Tuning an antibody against homogentisate 1,2-dioxygenase

The target was homogentisate 1,2-dioxygenase from Alphaproteobacteria, or possibly one domain of it. Its binding site spanned several strands and nearby loops, mixing hydrophobic side chains with histidines and positive charges.

Target sequence: MLLAALLLAQTAPCTAMDANLPAPLAGWTSSAPHPGLMLGHATTLDISGYAAMSRTDFTVTEAGMYGVALDQGGWIDVAPKGRASLTSVGHGHGPECSTIRKIVRFALKPGVYTLTLSKLTKAPRVMLIRDGG

Starting antibody Fv: VH: QVQLVQSGAEVKKPGASVKVSCKGSGYTFTFGNIHWVRQAPGQRLEWIGEIVPVIRETKYNQKFKGRVTLTVDISASTAYMELSSLRSEDTAVYYCARSNDQGYFDIWGQGTLVTVSS VL: DVVMTQSPLSLPVTPGEPASISCRSSQSLLYSDGESELNWYLQKPGQSPQLLIQGVSNRFSGVPDRFSGSGSGTDFTLKISRVEAEDVGVYYCMQDYSYPLTFGQGTKVEIK

Predicted structure:
């Protein structure tokens, strides 16, 4: 019966968010997040009141492809400190059944960078990751 | 000026494969994802998949999984879509499009007509 | 897959008059932050699609202010306050909430 096959093709909604994250994203569910950005560890940053923004610096020690995972739809900008924002090299949704809304990717050289999150609706949970590392 | 230029029209028989190219110019090709979208005559646009050029990470519409392969040649600033085991219902215009850093398709190629007929 | 349903599918309009296009999704596109991932594209005759509205209501660079988008969740609307001859073509909504990305059937706007 085609009707039964159509019903079976629909998956149930997620029952446990963040329960089965891929290994590179495992730090998203840390029980004791570190202050500030630390590679592979999620943190919740302060939000600027009426500006709906969060700004923090971080240091890159190895050149490579980095991702910024965010728990909401806001805007992600990464800039070398004191310089214009970089153009991202990719983006995508977070994994299914996760609270990661999106991951935006940047090619970074060693140096100090400013992460600017804007158009936020709540204090952002964010994590810096390195692709292939 | 930023543009995506696609290869010319193709006529194929059922069971064959087609490989459509999409060359980017006027921007650094590794900036942004490349999506592929098709439009059969009189039908809606249909998303086929996407590739992140710098890391070659792909996502496919399950409808096409097993028949479609997305690749890139960064040195040539070119993305490719190969569709195998062609059927008459694959007759469509195939578009490539770049997504900007917020995920919106801001630049589209001119389209490539693929006709599958026996 | 999220099914996107547009109405009307054909919209003949007198120049200078308003037009309104409805787009409905088979499931909510609403994230917990109150945002929805719904975009509008215009395909003019003989051309590739072009971005018109991003994120429900934000006009893309260069898009005239006679175009406006609204809605949330499952119901979205594109309005043209005064249709001009250059606005003819097929309008598509697209959801970017879940994979696969899916488009509506299109609404053909034409001058009558």
């Amino acid at each position: 019966m085609l009707l039964a096959a159509l019903l079976l093709a629909q998956t149930a909604p997620c029952t446990a968010m963040d329960a089965n994250l891929p290994a590179p994203l495992a730090g998203w569910t840390s029980s004791a997040p570190h202050p500030g950005l630390m590679l592979g560890h999620a943190t919740t940053l302060d939000i600027s009141g009426y500006a709906a923004m969060s700004r923090t610096d971080f240091t890159v020690t190895e050149a490579g492809m980095y991702g910024v995972a965010l728990d909401q739809g806001g805007w992600i900008d990464v800039a070398p400190k004191g310089r214009a924002s970089l153009t991202s090299v990719g983006h995508g949704h977070g994994p299914e059944c996760s609270t990661i809304r999106k991951i935006v990717r940047f090619a970074l050289k060693p140096g100090v960078y400013t992460l600017t999150l804007s158009k936020l609706t709540k204090a952002p949970r964010v994590m810096l990751i390195r692709d292939g590392g | 000026q930023v543009q995506l230029v696609q290869s010319g029209a193709e006529v194929k028989k059922p069971g064959a494969s087609v490989k459509v190219s999409c060359k980017g110019s006027g921007y650094t090709f590794t900036f942004g994802n490349i999506h592929w979208v098709r439009q059969a005559p009189g039908q809606r646009l249909e998303w086929i998949g996407e590739i992140v050029p710098v890391i070659r990470e792909t996502k496919y519409n399950q409808k096409f999984k097993g028949r479609v392969t997305l690749t890139v040649d960064i040195s040539a600033s070119t993305a490719y879509m190969e569709l195998s085991s062609l059927r008459s219902e694959d007759t469509a215009v195939y578009y490539c499009a770049r997504s900007n850093d917020q995920g919106y398709f801001d630049i589209w190629g001119q389209g490539t007509l693929v006709t599958v007929s026996s | 897959d999220v099914v996107m349903t547009q109405s009307p599918l054909s919209l003949p309009v007198t120049p200078g008059e308003p037009a309104s296009i409805s787009c409905r999704s088979s499931q909510s596109l609403l994230y917990s932050d109150g945002e929805s991932e719904l975009n509008w594209y215009l395909q003019k005759p003989g051309q590739s699609p072009q971005l018109l509205i991003q994120g429900v209501s934000n006009r893309f660079s260069g898009v005239p202010d006679r175009f406006s988008g609204s809605g949330s969740g499952t119901d979205f609307t594109l309005k043209i306050s005064r249709v001009e001859a250059e606005d003819v073509g097929v309008y598509y909504c697209m959801q970017d909430y879940s994979y696969p990305l899916t488009f509506g059937q299109g609404t053909k706007v034409e001058i009558k």

The structures and outcomes here reflect a prediction model's view of the interface, not lab measurements. HC and LC mark the antibody's heavy and light chain residues, numbered sequentially along each chain, and unmarked residues belong to the target. Each mutant was built on and compared with the best so far, called the working design.

The first mutant had glutamine in place of HC Asp101, a CDR-H3 residue that only grazed Ser88. The prediction was a far better binder, and it became the working design. The glutamine lay against Trp75, Ile76, His91 and Val104 and hydrogen-bonded to Lys102 and the Ile76 backbone. Its longer, neutral side chain probably reached a spot on the strands that aspartate could not.

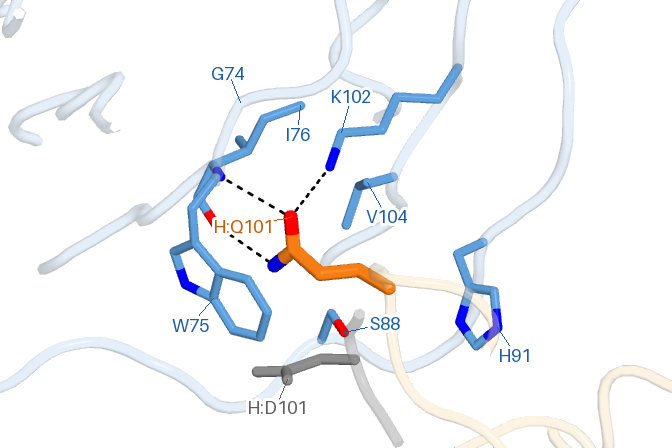
Glutamine (orange) in place of HC Asp101 (gray), with target residues including Trp75, Ile76 and Lys102 in blue. In every panel, a dashed line is a polar contact in that particular model; a bond that most other predictions lack is treated as absent in the text.

Next came leucine in place of LC Tyr97, which brushed His93 from CDR-L3. Predicted binding was unchanged, so tyrosine stayed. Leucine made equally faint contact, suggesting that the ring added little.

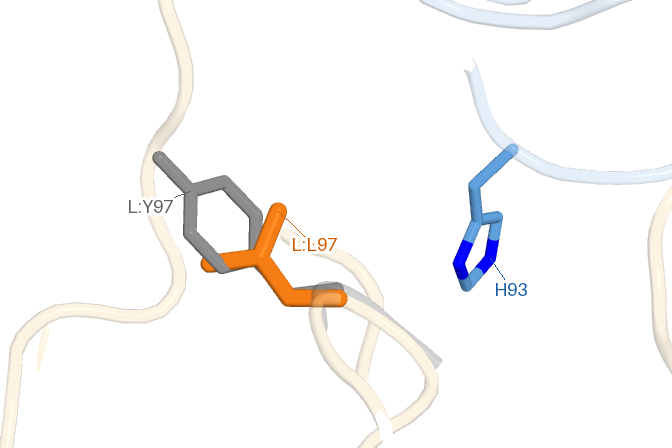
Leucine in place of LC Tyr97, with His93.

Asparagine in place of HC Gln101 shortened the side chain bonded to Ile76 and Lys102. The computed consequence was greatly weakened binding, and glutamine stayed. Asparagine bonded to Ser88 instead, apparently one carbon short of reaching the strands.

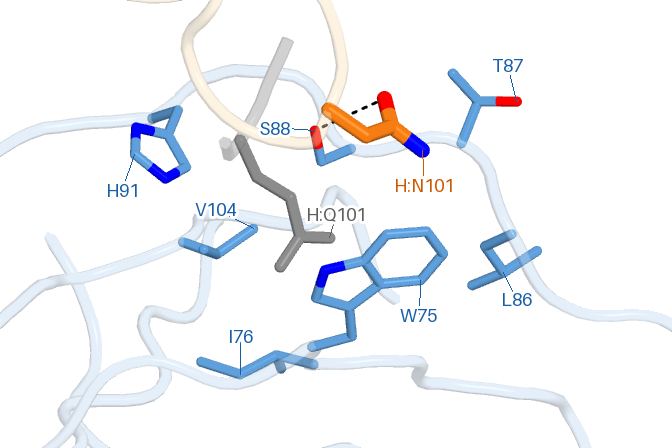
Asparagine in place of HC Gln101, with Trp75, Ile76 and Ser88.

One mutant combined aspartate in place of HC Ile55, leucine in place of HC Gln101 and tyrosine in place of LC Asp33. The isoleucine had touched Met65 and Arg105, the glutamine had bonded to Ile76, and LC Asp33 had formed a salt bridge with Arg101. Against the working design, this mutant lost heavily on predicted affinity. It could not be placed reliably on the target, so no contacts explained the loss.

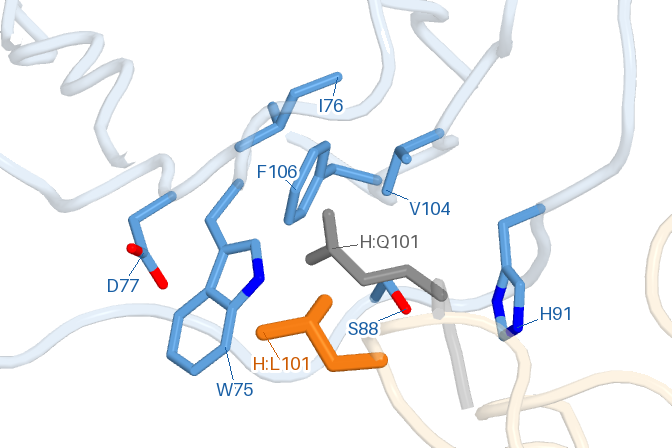
Leucine in place of HC Gln101, with Trp75, Ile76 and Val104.

Asparagine in place of LC Asp96 removed the charge from a CDR-L3 residue hydrogen-bonded to His93. This left modelled binding about the same and was not kept. Asparagine made the same bonds, so the charge seemed dispensable.

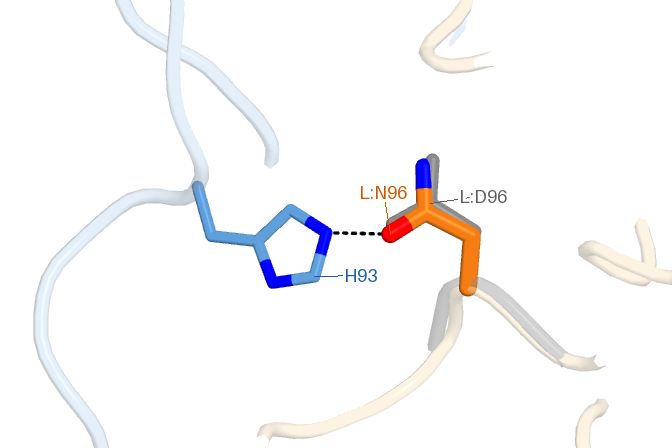
Asparagine in place of LC Asp96, with His93.

Glutamine in place of HC Phe31 came with proline in place of HC Gly103 and lysine in place of LC Tyr97. The phenylalanine, in CDR-H1, had rested on Thr87 and Val89, the glycine had no lasting contact, and the tyrosine had skimmed His93. The model predicted improved binding, and all three mutations were carried forward.

HC Gln31 touched only Thr87, the proline found no steady partner, and the LC Lys97 backbone bonded to His93, while some CDR-H3 contacts with His91 disappeared. Proline may have stiffened its loop, but no single mutation could be credited.

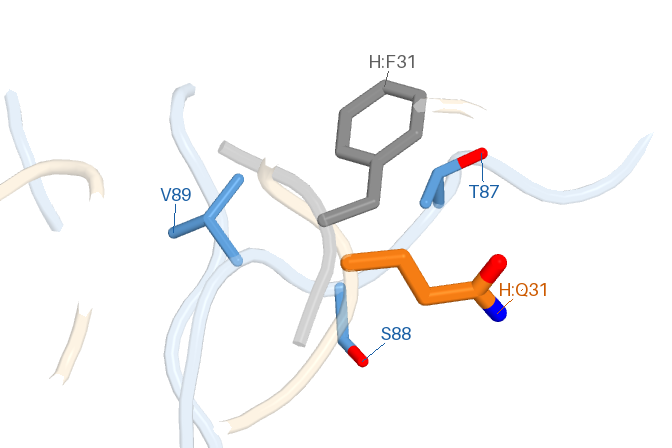
Glutamine in place of HC Phe31, with Thr87, Ser88 and Val89.

The next mutant had phenylalanine in place of HC Gln31, leucine in place of HC Asn100 and asparagine in place of HC Gln101. The old residues had, respectively, touched Thr87, grazed Trp75, Ser88 and His91, and bonded to Ile76. The prediction was a far worse binder, which was set aside. Phenylalanine regained Val89 and leucine met Thr87, but the new asparagine only brushed Ser88 and His91. Its earlier showing made it the likeliest cause.

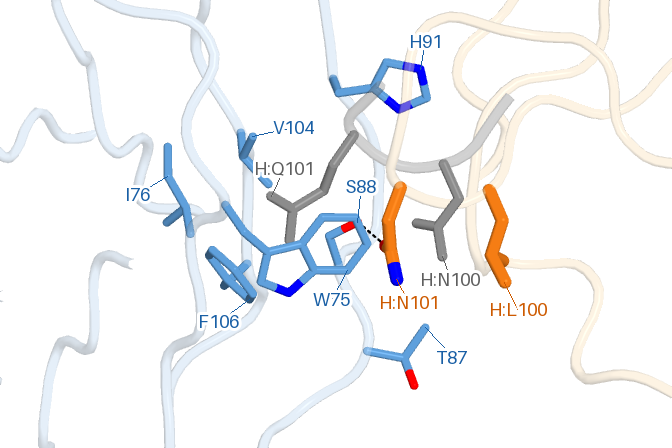
Asparagine in place of HC Gln101 and leucine in place of HC Asn100, with Ile76, Thr87 and His91.

Asparagine in place of HC Gln101 was then tried alone, removing the glutamine nestled against Trp75, Ile76 and Val104. Predicted binding fell far below the working design's, and glutamine stayed. No dependable pose emerged, but this mutation was evidently enough for a large loss.

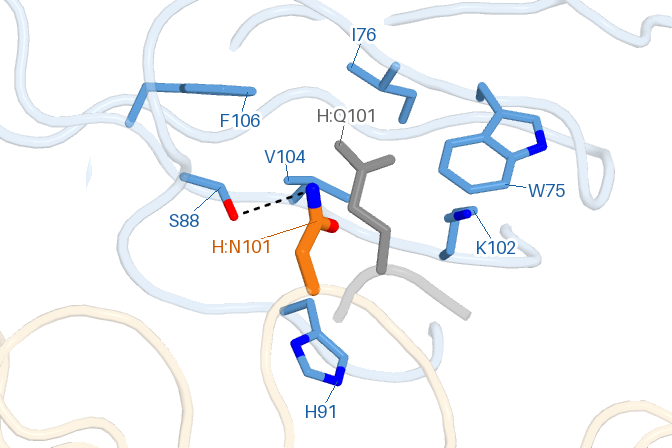
Asparagine in place of HC Gln101, with Trp75, Ile76 and Val104.

Phenylalanine in place of HC Ile55 enlarged a CDR-H2 residue lying against Met65 and Arg105. The computed consequence was stronger binding, and the mutation joined the working design. The ring kept those partners and added Val89, probably covering the hydrophobic patch more fully.

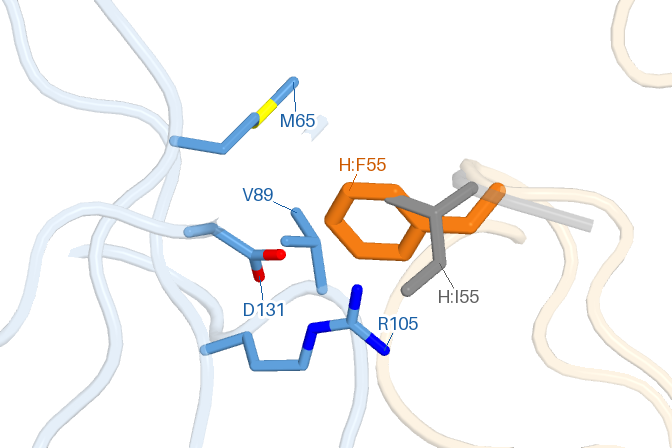
Phenylalanine in place of HC Ile55, with Met65, Val89 and Arg105.

Another mutant carried leucine in place of HC Gly32, alanine in place of HC Ser99 and glutamine in place of LC Ser32. The glycine had skimmed Ser88 through His91, HC Ser99 had hydrogen-bonded to His91, and LC Ser32 had grazed Met17, Ser98 and Thr99. It lost to the working design on predicted affinity. Leucine found no stable contact, alanine bonded to His91 through its backbone, and glutamine remained peripheral. The missing HC Ser99 hydroxyl or the leucine's bulk may have been responsible.

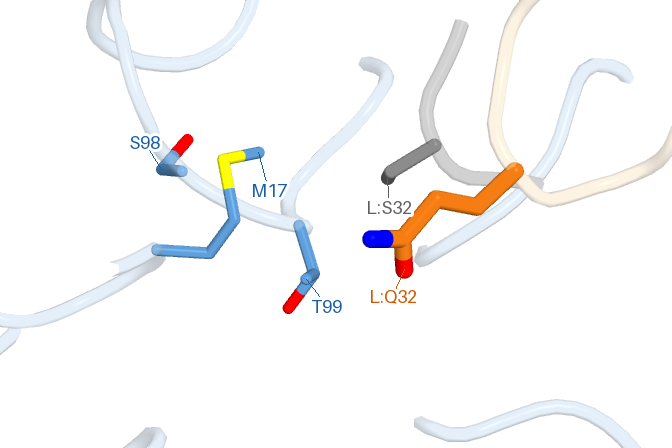
Glutamine in place of LC Ser32, with Met17, Ser98 and Thr99.

Phenylalanine in place of HC Gln101 exchanged the amide bonded to Ile76 and Lys102 for a ring. This greatly weakened modelled binding and was dropped. The pose was uncertain, though a side chain unable to hydrogen-bond would plausibly suit this spot poorly.

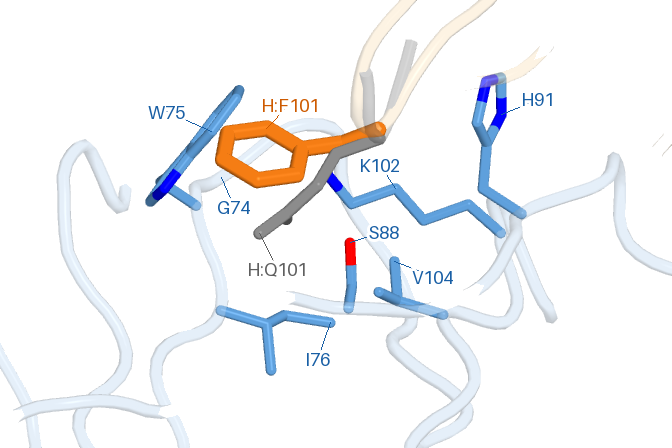
Phenylalanine in place of HC Gln101, overlaid on the working design's pose, with Trp75, Ile76 and Lys102.

Glutamate in place of HC Asn33 was combined with asparagine in place of HC Gln101 and tyrosine in place of LC Lys97. The old residues had bonded to His91, Ile76 and His93, respectively. The model predicted severely impaired binding, and nothing was kept. There was no trustworthy pose to inspect, but losing the glutamine could have been sufficient.

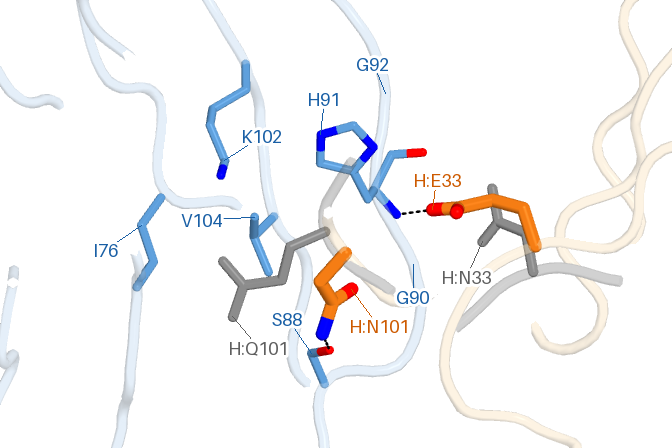
Asparagine in place of HC Gln101 and glutamate in place of HC Asn33, with Ile76, His91 and Lys102.

Asparagine in place of LC Asp96 returned, with the aspartate now holding His93 only through its own backbone. The prediction was essentially no change in binding, so aspartate stayed. Asparagine added a side-chain bond to His93, perhaps offset by shifts elsewhere, such as HC Pro103 losing contact with that histidine.

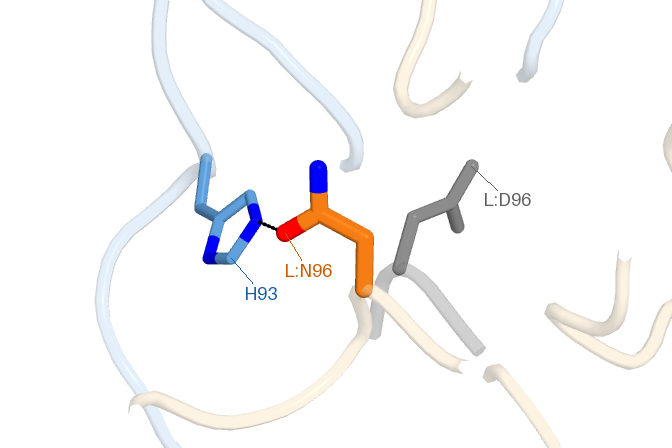
Asparagine in place of LC Asp96, with His93.

Histidine in place of HC Gln101 offered a polar ring where the amide had bonded to Ile76 and Lys102. Predicted binding was much weaker than the working design's, and glutamine remained. Histidine contacted Ser88 and His91 but missed Ile76, suggesting that polarity without glutamine's shape was insufficient.

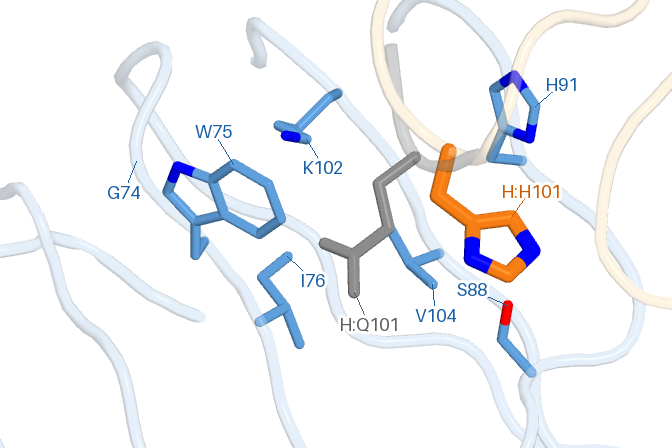
Histidine in place of HC Gln101, with Ile76, Ser88 and His91.

Glutamine in place of HC Asn33 came with aspartate in place of both LC Tyr31 and LC Glu37. The asparagine had held His91, while both CDR-L1 residues had pressed against Arg101, the glutamate forming a salt bridge. The computed consequence was weaker binding, and the mutant was discarded. Glutamine still held His91 and both aspartates paired with Arg101, but HC Gln102 lost its bond to Gly73, and HC Pro103 and LC Asp96 lost contact with His93. Those losses may have outweighed the added charge pairing.

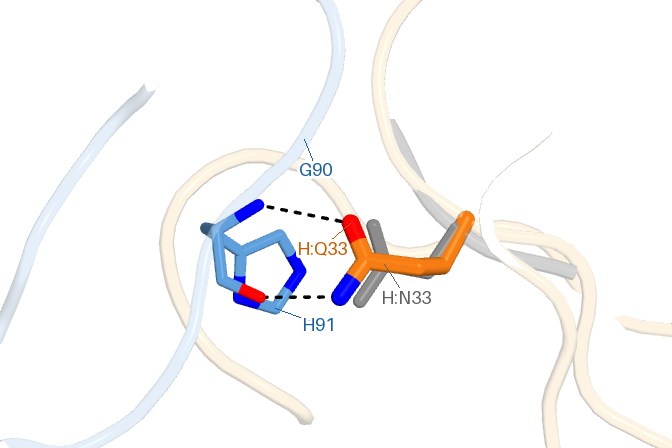
Glutamine in place of HC Asn33, with Gly90 and His91.

Isoleucine in place of HC Thr30 changed a CDR-H1 residue in faint contact with Ser88 and Val89. It roughly tied with the working design on predicted affinity and was not adopted. Isoleucine settled against Val89, perhaps too near the edge of the site to matter.

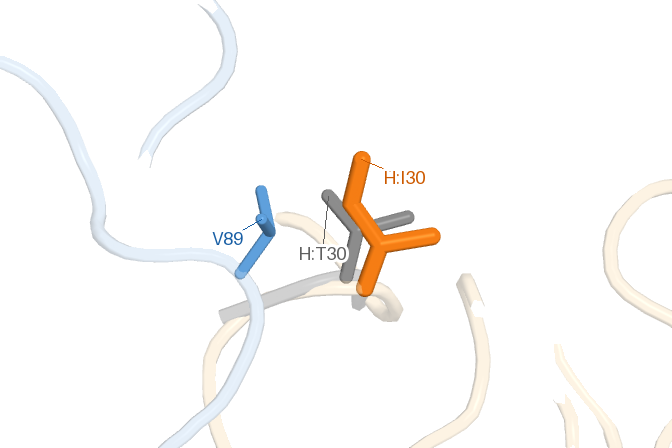
Isoleucine in place of HC Thr30, with Val89.

The best design overall carried HC Gln31, HC Phe55, HC Gln101, HC Pro103 and LC Lys97. It had a confidently modelled interface and was predicted to bind far better than the start.

Final sequence: VH: QVQLVQSGAEVKKPGASVKVSCKGSGYTFTQGNIHWVRQAPGQRLEWIGEIVPVFRETKYNQKFKGRVTLTVDISASTAYMELSSLRSEDTAVYYCARSNQQPYFDIWGQGTLVTVSS VL: DVVMTQSPLSLPVTPGEPASISCRSSQSLLYSDGESELNWYLQKPGQSPQLLIQGVSNRFSGVPDRFSGSGSGTDFTLKISRVEAEDVGVYYCMQDKSYPLTFGQGTKVEIK

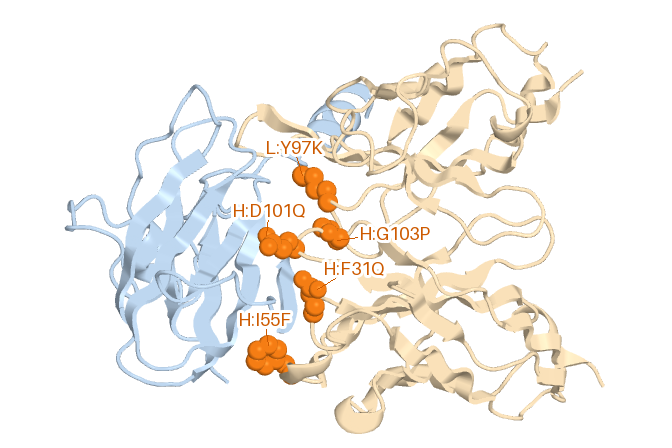
The final complex, with the target pale blue, the antibody pale orange and side chains that differ from the start as orange spheres.

Above all, the predictions favored glutamine at HC 101, reaching Trp75, Val104 and the Ile76 backbone. Aspartate, asparagine, histidine and phenylalanine were all far poorer there. They also favored an aromatic ring at HC 55, over Met65, Val89 and Arg105. Around these, the best design kept small polar residues at HC 33 and HC 99 for His91, acidic residues at LC 33 and LC 37 beside LC Tyr31 for Arg101, and HC Glu57 for Arg105, though none was tested alone. LC 96 and LC 97 held His93 through their backbones and tolerated the single mutations tried. The predictions argued against replacing HC Gln101 and, less certainly, against remodelling the small residues around His91 or counting on extra negative charge near Arg101.